# Mutating a nanobody against a plasmid activator protein

The target was the plasmid replication, integration and excision activator from Actinomycetes.

Target sequence: MAIQGPIPVTYTMVFPHGCYIVGEVEPVKDFDASSNGRFVQSRDKQTAELVWQVAVMDGDPTLKPAQKTVAVKILAPVQPVPPQPMPGLPFTPVEFDGITVTPYVNAAGRLAYSIKVREMHAPRQTTQPAQSKASAGKDAAR

Starting nanobody, numbered sequentially along the chain: EVQLVESGGGLVQAGGSLRLSCVASGIAVSKRVMAWYRQPPGNERDWVATIVRRLTFYADSVKGRFTVSRDNAKNTLYLQMNSLEPEDTATYYCWDLLFDIWGQGTLVTVSS

The predicted pose of the binder on its target:
């Protein structure tokens, strides 16, 4: 039985070496609803949110060149704004939250994954304030 | 509507050259991630080259012989193919990453 539908995954499962924005954020067209020159933006079937997309380059130096670029779909009510470019870098590093993948067979006959995300932002370090961690362990207040 | 139209294919002898064109409409090629693929007779489509802004990437089998480029004023992606070999015989396709669309292809035949 093949896995179907969105599978929640973490950022590091998809991009263990990070990734970089290499295109502009664009709306995804709903081809069934877009006729006679009228543009209708696609909505996610599960959340009904507008669908946007952006091209990214995978940071993994060992990937074959054909696998380095991938489209990422973003579910958001307004056009997502990419992180600001970093000085001296040719491409902007990016991270995503709320990632799901959906497997499919592409035109070359190979397994591929459609990637949908809920948020896009600059890379962050996860910081747990010492007081916050201590409060979670000591919070007996009902 | 987004369309990609390839042209420039034909019959050429080994060692010859061809330049393929992919004229785009509905998108601006200048900022897109685009690629060339080829499908040899009776085989699956194989990746040939990708262009990302000013960066270009090539399959090992074509590196040094093929050059991908674009002309933003003509909204056209090119594949310059030099030192052609019989193994380069295929239908060549232009592809856009974000829309996942293909042109109809242009046939290249390289005779020995």
């Amino acid at each position: 039985m093949a896995i179907q539908g969105p599978i929640p995954v973490t950022y590091t499962m998809v991009f263990p070496h990070g990734c970089y924005i290499v295109g502009e954020v664009e709306p995804v067209k709903d081809f069934d609803a877009s006729s006679n020159g009228r543009f209708v933006q696609s909505r996610d079937k599960q959340t009904a949110e507008l669908v946007w997309q952006v091209a990214v380059m995978d940071g993994d130096p060992t990937l074959k060149p054909a696998q380095k670029t991938v489209a990422v779909k973003i579910l958001a009510p307004v056009q997502p704004v990419p992180p600001q470019p970093m000085p001296g870098l040719p491409f902007t590093p990016v991270e995503f939250d709320g990632i799901t993948v959906t497997p499919y067979v592409n035109a070359a006959g190979r397994l591929a994954y459609s990637i949908k995300v809920r948020e896009m932002h600059a890379p962050r370090q996860t910081t747990q304030p010492a007081q916050s961690k201590a409060s979670a362990g000591k919070d007996a207040a009902r | 509507e987004v369309q990609l139209v390839e042209s420039g294919g034909g019959l050429v002898q080994a060692g010859g050259s061809l330049r393929l064109s992919c004229v785009a409409s509905g998108i601006a090629v200048s900022k897109r991630v685009m690629a060339w693929y080829r499908q040899p007779p009776g085989n699956e489509r194989d990746w040939v080259a990708t262009i990302v802004r000013r960066l270009t990437f090539y399959a090992d089998s074509v590196k040094g012989r093929f050059t991908v480029s674009r002309d933003n004023a003509k909204n056209t992606l090119y594949l310059q193919m030099n030192s052609l070999e019989p193994e380069d015989t295929a239908t060549y396709y232009c592809w856009d990453l974000l829309f996942d669309i293909w042109g109809q292809g242009t046939l290249v035949t390289v005779s020995s």

None of these binders was made or tested, and every structure and binding effect is a prediction.

1. The first variant, Lys31Arg + Arg32Asn, was predicted to bind far worse than the starting design. Both residues sit in the binder's CDR1, where Lys31 had formed a salt bridge with target Glu24 and Arg32 another with target Glu26. The variant had no reliable docked structure, so its contacts could not be read. Arginine keeps the positive charge at 31, but asparagine is short and neutral, which made position 32 the likelier source of trouble beside this acidic loop.

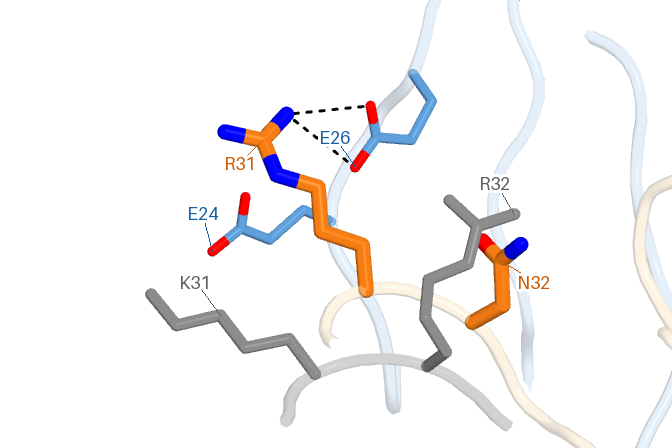
Lys31Arg + Arg32Asn beside target Glu24 and Glu26, with old side chains in gray, new ones in orange and target residues in blue. Throughout, dashed lines are the polar contacts of just the one model drawn; the text follows the consensus of the predictions, so the two can differ.

2. The binder bearing Phe57Tyr was expected to stick to the target about as well as the starting design. In CDR2, Phe57 had rested against target Met57, Pro65 and Lys68, whereas tyrosine kept only Met57. Elsewhere, binder Arg53 gained contact with target Val22 and a hydrogen bond to the backbone of target Pro90, while binder Glu1 lost its salt bridge to target Lys29. The gains and losses may have roughly cancelled, and phenylalanine stayed.

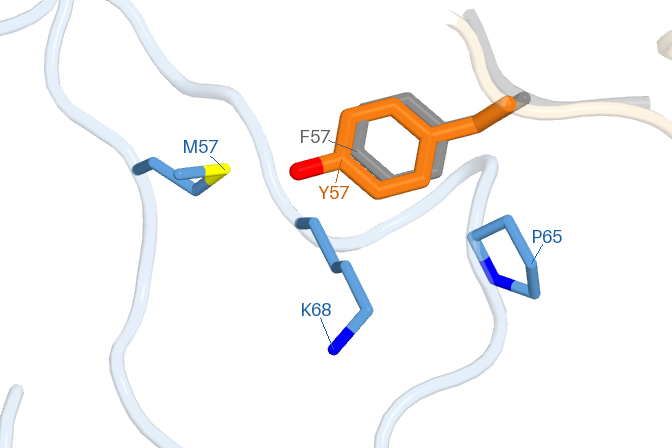
Phe57Tyr with target Met57, Pro65 and Lys68.

3. The predicted effect of Leu97Ala + Leu98Ile was a large reduction in binding. These CDR3 leucines had lain across the target's strands, Leu97 on Ala55, Thr69 and Val70, and Leu98 on Gln53, Val54, Ala55 and Ala71. With both replaced, the binder could not be placed with any certainty. Alanine gives up most of leucine's nonpolar surface and isoleucine rearranges it, so either could have spoiled the fit.

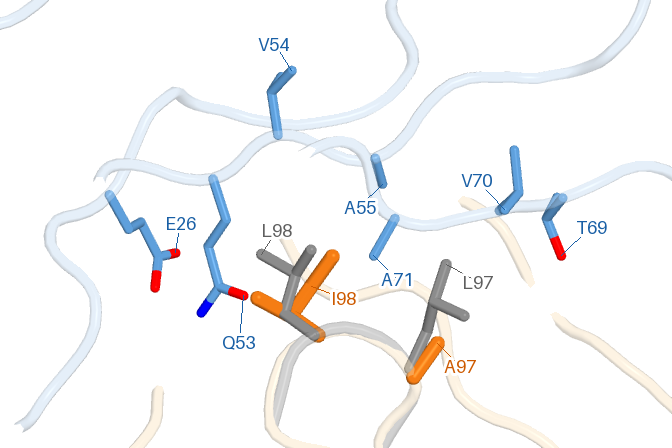
Leu97Ala + Leu98Ile laid onto the earlier design's pose, with target Gln53, Val54, Ala55, Thr69, Val70 and Ala71.

4. The Lys31Asn + Leu98Ile change sharply decreased the binder's computed affinity. It removed the charge that had paired with target Glu24 and reshaped the side chain covering target Gln53, Val54, Ala55 and Ala71. No trustworthy complex emerged. Leu98Ile had now featured in two heavy losses, though each time with a companion mutation that could have been responsible.

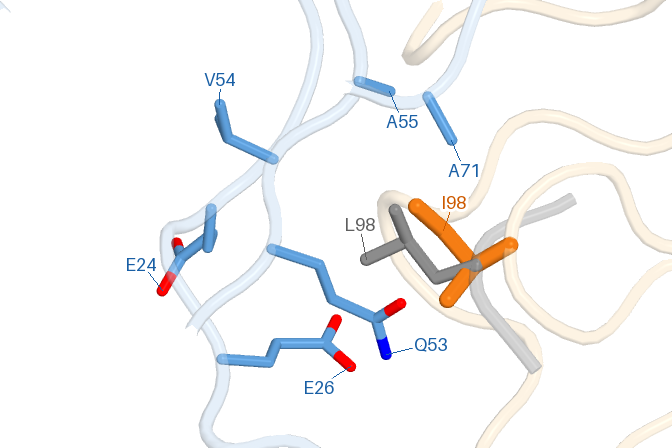
Leu98Ile with target Gln53, Val54, Ala55 and Ala71, and nearby Glu24 and Glu26.

5. Between the starting design and the Arg53Lys + Leu97His variant, the better predicted binder was the starting design, by a wide margin. Arg53 in CDR2 had leaned on target Phe91, and Leu97 on target Ala55, Thr69 and Val70. The variant's position on the target was uncertain. Lysine lacks the flat guanidinium group that lets arginine lie against an aromatic ring, and histidine brings a polar ring to a largely nonpolar patch. Either could have contributed.

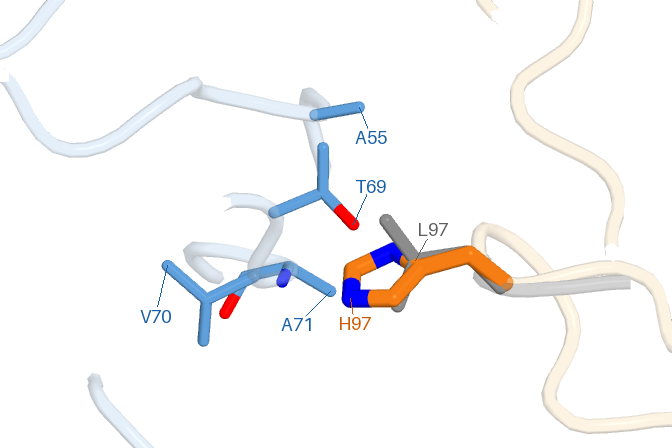
Leu97His laid onto the earlier design's pose, with target Ala55, Thr69, Val70 and Ala71.

6. For Leu98Ile alone, the modelled result was a large loss of binding relative to the starting design. The leucine's fit against target Gln53, Val54, Ala55 and Ala71 gave way to no dependable binding mode. The two side chains have the same atoms and similar hydrophobicity, but isoleucine branches next to the backbone and leucine one carbon farther out, so this site appeared to select for shape. The mutation was also enough to account for the losses in variants 3 and 4, leaving the cost of its companions unknown.

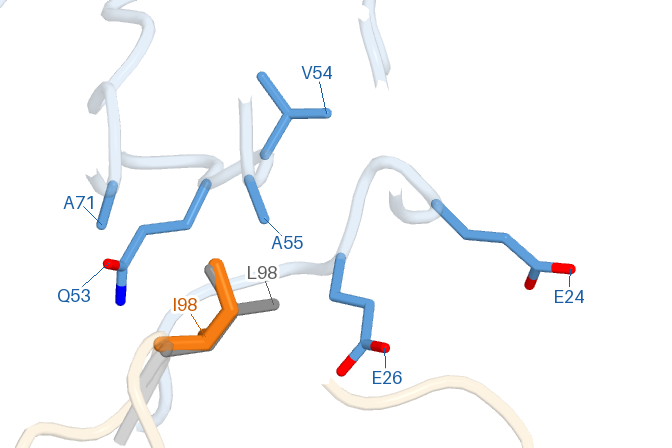
Leu98Ile with target Glu24, Glu26, Gln53, Val54, Ala55 and Ala71.

7. The binder bearing Leu98Phe + Phe99Trp was predicted to hold the target far less well than the starting design. Leu98 had been closely engaged with the target's strands, while its CDR3 neighbor Phe99 had only grazed target Glu26 and Gln53. Enlarging both left no convincing docked arrangement. A rigid ring at 98 may have fitted poorly where leucine's forked tip had sat, although the tryptophan could also have been at fault.

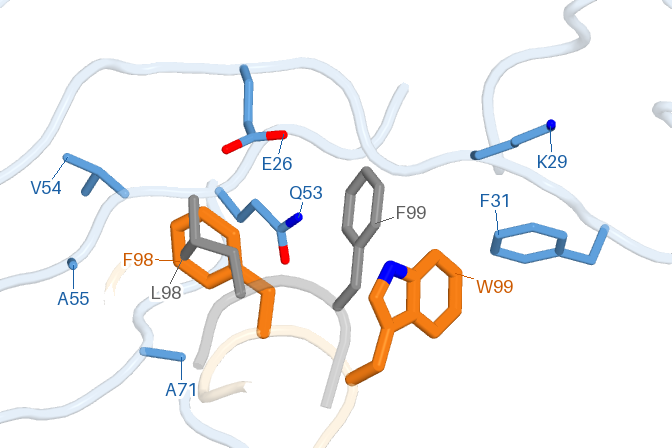
Leu98Phe + Phe99Trp with target Glu26, Lys29, Phe31, Gln53, Val54, Ala55 and Ala71.

8. Judged against the starting design, Arg53Trp + Leu98Tyr brought a steep fall in predicted binding. The mutations replaced the arginine on target Phe91 and the leucine on target Gln53, Val54, Ala55 and Ala71, and the resulting complex was too uncertain to interpret. Tryptophan can in principle pack well against phenylalanine, but any such benefit was impossible to see here. The result was consistent with a need for leucine's shape at 98, without isolating it.

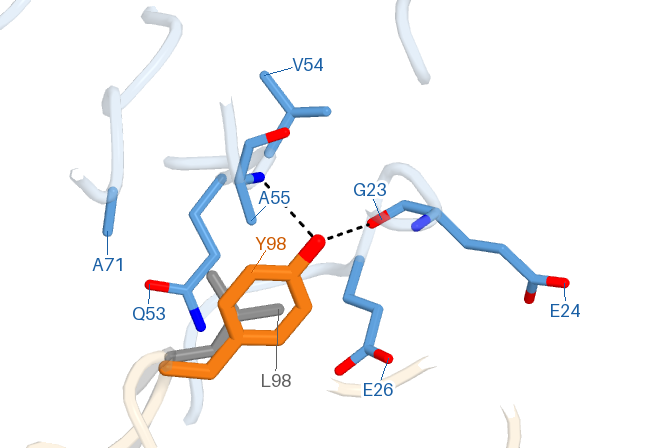
Leu98Tyr with target Glu24, Glu26, Gln53, Val54, Ala55 and Ala71.

9. On its own, Leu97Trp greatly lowered the binder's expected affinity. Leucine had nestled against target Ala55, Thr69 and Val70, and with tryptophan there was no credible placement of the binder. Both residues are hydrophobic, so nonpolar character was evidently not enough. Short side chains on strands offer a shallow surface, and the bulky indole may have kept the rest of the binder from settling onto it.

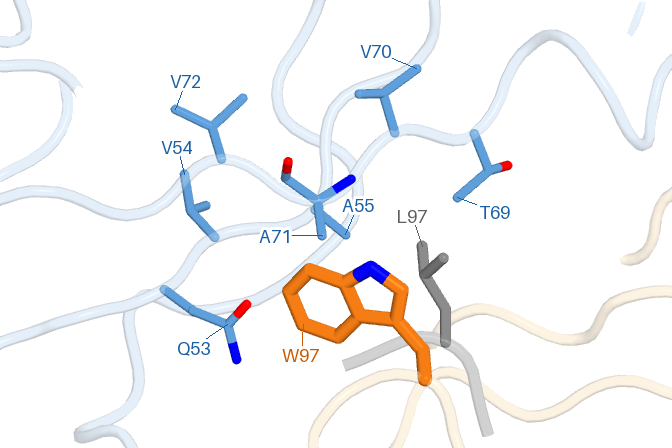
Leu97Trp with target Ala55, Thr69, Val70 and neighboring residues.

10. Of the starting design and the Leu55Asp + Leu97Ser variant, the predictions strongly preferred the starting design. Leu55 in CDR2 had pressed against target Phe91, and Leu97 against target Ala55, Thr69 and Val70. The variant did not dock reliably. Aspartate and serine both favor water and offer little nonpolar surface, so two hydrophobic contacts were probably weakened at once, in shares that could not be separated.

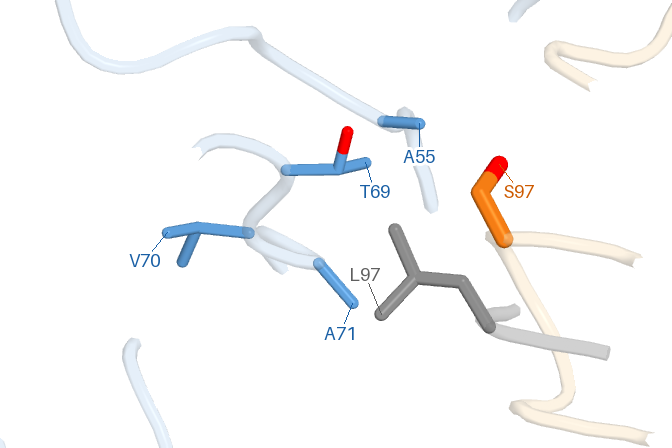
Leu97Ser with target Ala55, Thr69, Val70 and Ala71.

11. With Arg32Ser, computed binding came out far below that of the starting design. Arginine had reached from CDR1 to form a salt bridge with target Glu26. Serine has neither the length nor the charge to do so, and no well-defined complex remained. As a single mutation, this pointed to the salt bridge as an anchor and supported the suspicion about Arg32Asn in variant 1.

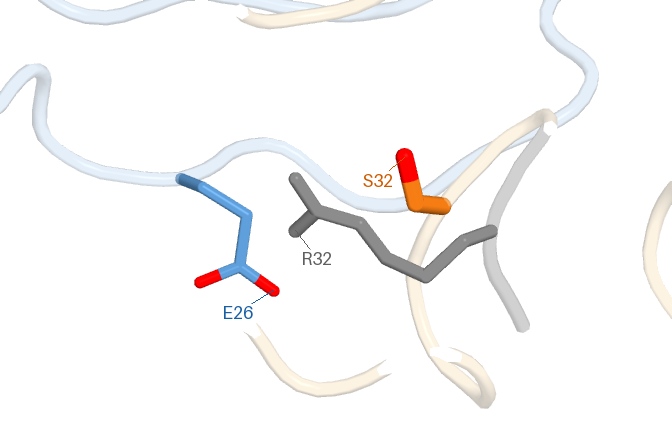
Arg32Ser with target Glu26.

12. The binder bearing Thr50Gly + Tyr58Glu was predicted to stick to the target far better than the starting design, and it became the best design so far. Both CDR2 positions had been marginal. Thr50 had brushed target Thr69, and glycine made no lasting contact; Glu58, like the tyrosine before it, only skimmed target Pro65. Elsewhere, binder Leu98 gained packing against target Glu26, binder Arg53 hydrogen-bonded to the backbone of target Pro90, and binder Glu1 lost its salt bridge to target Lys29. The last two shifts had also appeared in variant 2 without a net benefit, so the contacts did not readily explain so large a gain. Trimming the side chains may have let the binder seat better, but neither mutation could be credited alone. Both were carried forward.

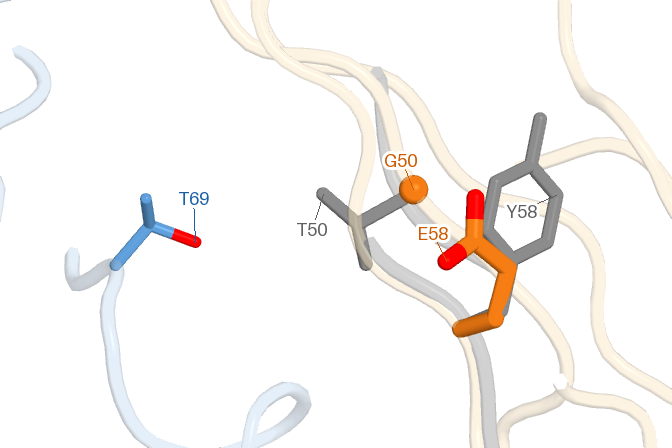
Thr50Gly + Tyr58Glu with target Thr69.

13. The modelled effect of Glu58Asp + Leu97Trp, judged against the new best design, was a large reduction in binding. Glu58 had made only glancing contact with target Pro65, while Leu97 had still covered target Ala55, Thr69 and Val70. The variant could not be positioned with confidence. Since Leu97Trp had been enough to cause such a loss in variant 9, it was the likely cause here, and little could be learned about aspartate at 58.

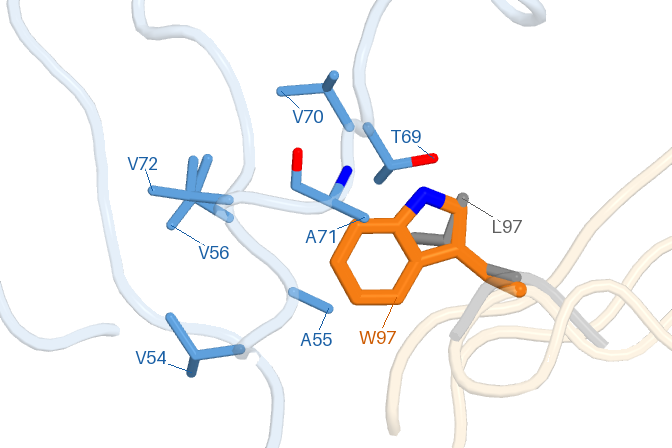
Glu58Asp + Leu97Trp laid onto the earlier design's pose, showing position 97 with target Ala55, Thr69, Val70 and their neighbors.

14. The Arg32Tyr + Leu55Pro change cut predicted affinity far below that of the best design so far. It took away the charge paired with target Glu26 and the leucine resting on target Phe91, and no reliable bound structure was found. Tyrosine is long but neutral, so this fitted the idea that position 32 needs a positive charge. Proline could have added to the damage by constraining the CDR2 backbone.

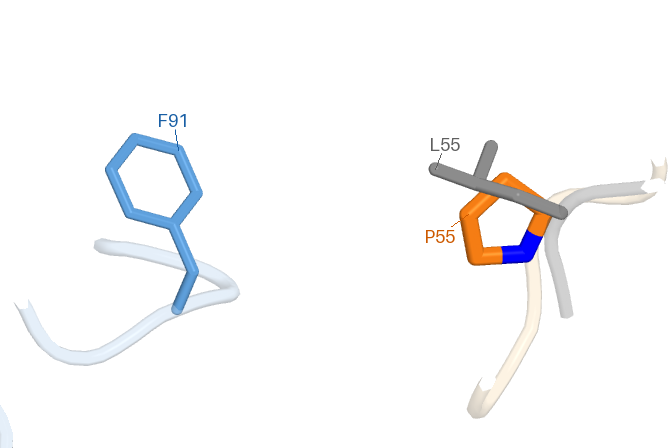
Leu55Pro with target Phe91.

15. Between the best design so far and the Phe99Ala variant, the better predicted binder was the variant, and the mutation was kept. In CDR3, Phe99 had lightly touched target Glu26, Phe31 and Gln53, whereas alanine made no persistent contact. No new interaction at this position explained the gain. A bulky ring that contributed little packing may have hindered neighboring Leu98, or the Glu26 salt bridge, from settling into place.

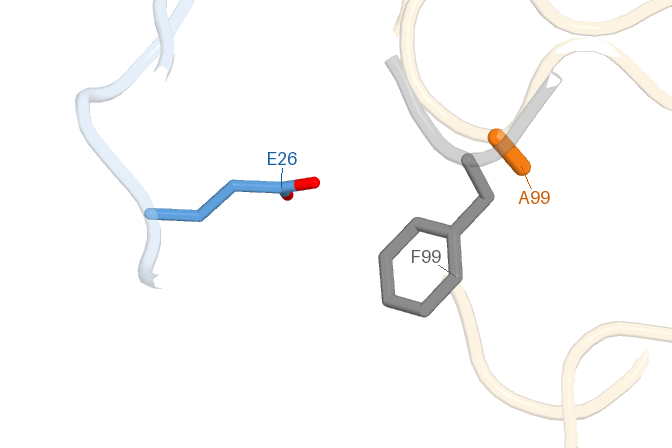
Phe99Ala with target Glu26.

The best design overall carried Thr50Gly + Tyr58Glu + Phe99Ala. It was predicted to bind far better than the starting design, with a confidently modelled interface.

Final sequence: EVQLVESGGGLVQAGGSLRLSCVASGIAVSKRVMAWYRQPPGNERDWVAGIVRRLTFEADSVKGRFTVSRDNAKNTLYLQMNSLEPEDTATYYCWDLLADIWGQGTLVTVSS

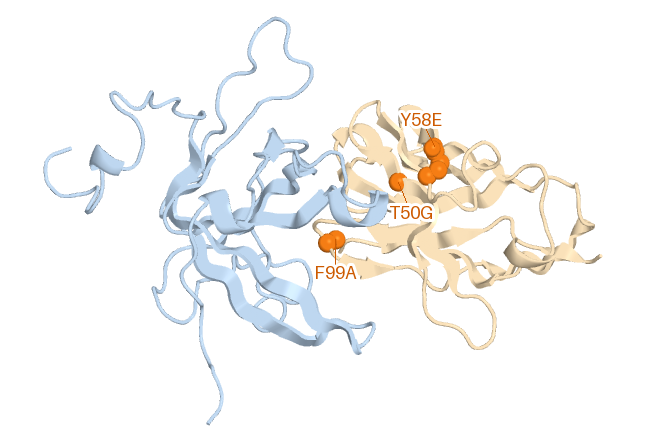
The final complex, with the target in pale blue, the binder in pale orange and the side chains that differ from the start as orange spheres.

For this target, the predictions favored a pair of CDR3 leucines on the strand surface. In the final design, binder Leu97 covered target Ala55, Thr69 and Val70. Binder Leu98 packed against target Glu26, Gln53, Val54, Ala55 and Ala71, and made a backbone hydrogen bond to Gln53. They also favored a long, positively charged side chain at binder position 32, where arginine paired with target Glu26.

Around that core, binder Lys31 and Glu44 formed salt bridges with target Glu24 and Arg110. Binder Arg53 and Leu55 lay against target Phe91, Val52 against target Val22, and Val33 against target Thr69, while the binder's aromatic Trp47 and Phe57 covered the helical stretch at target Pro65, Ala66 and Lys68. Of these supporting positions, only 57 was changed alone, and it tolerated tyrosine.

The predictions argued against replacing either CDR3 leucine, even with isoleucine at 98, against extra bulk at 97, and against removing the charge at 32. They favored smaller side chains where the original ones had hardly engaged the target: alanine at 99, and glycine at 50 together with glutamate at 58.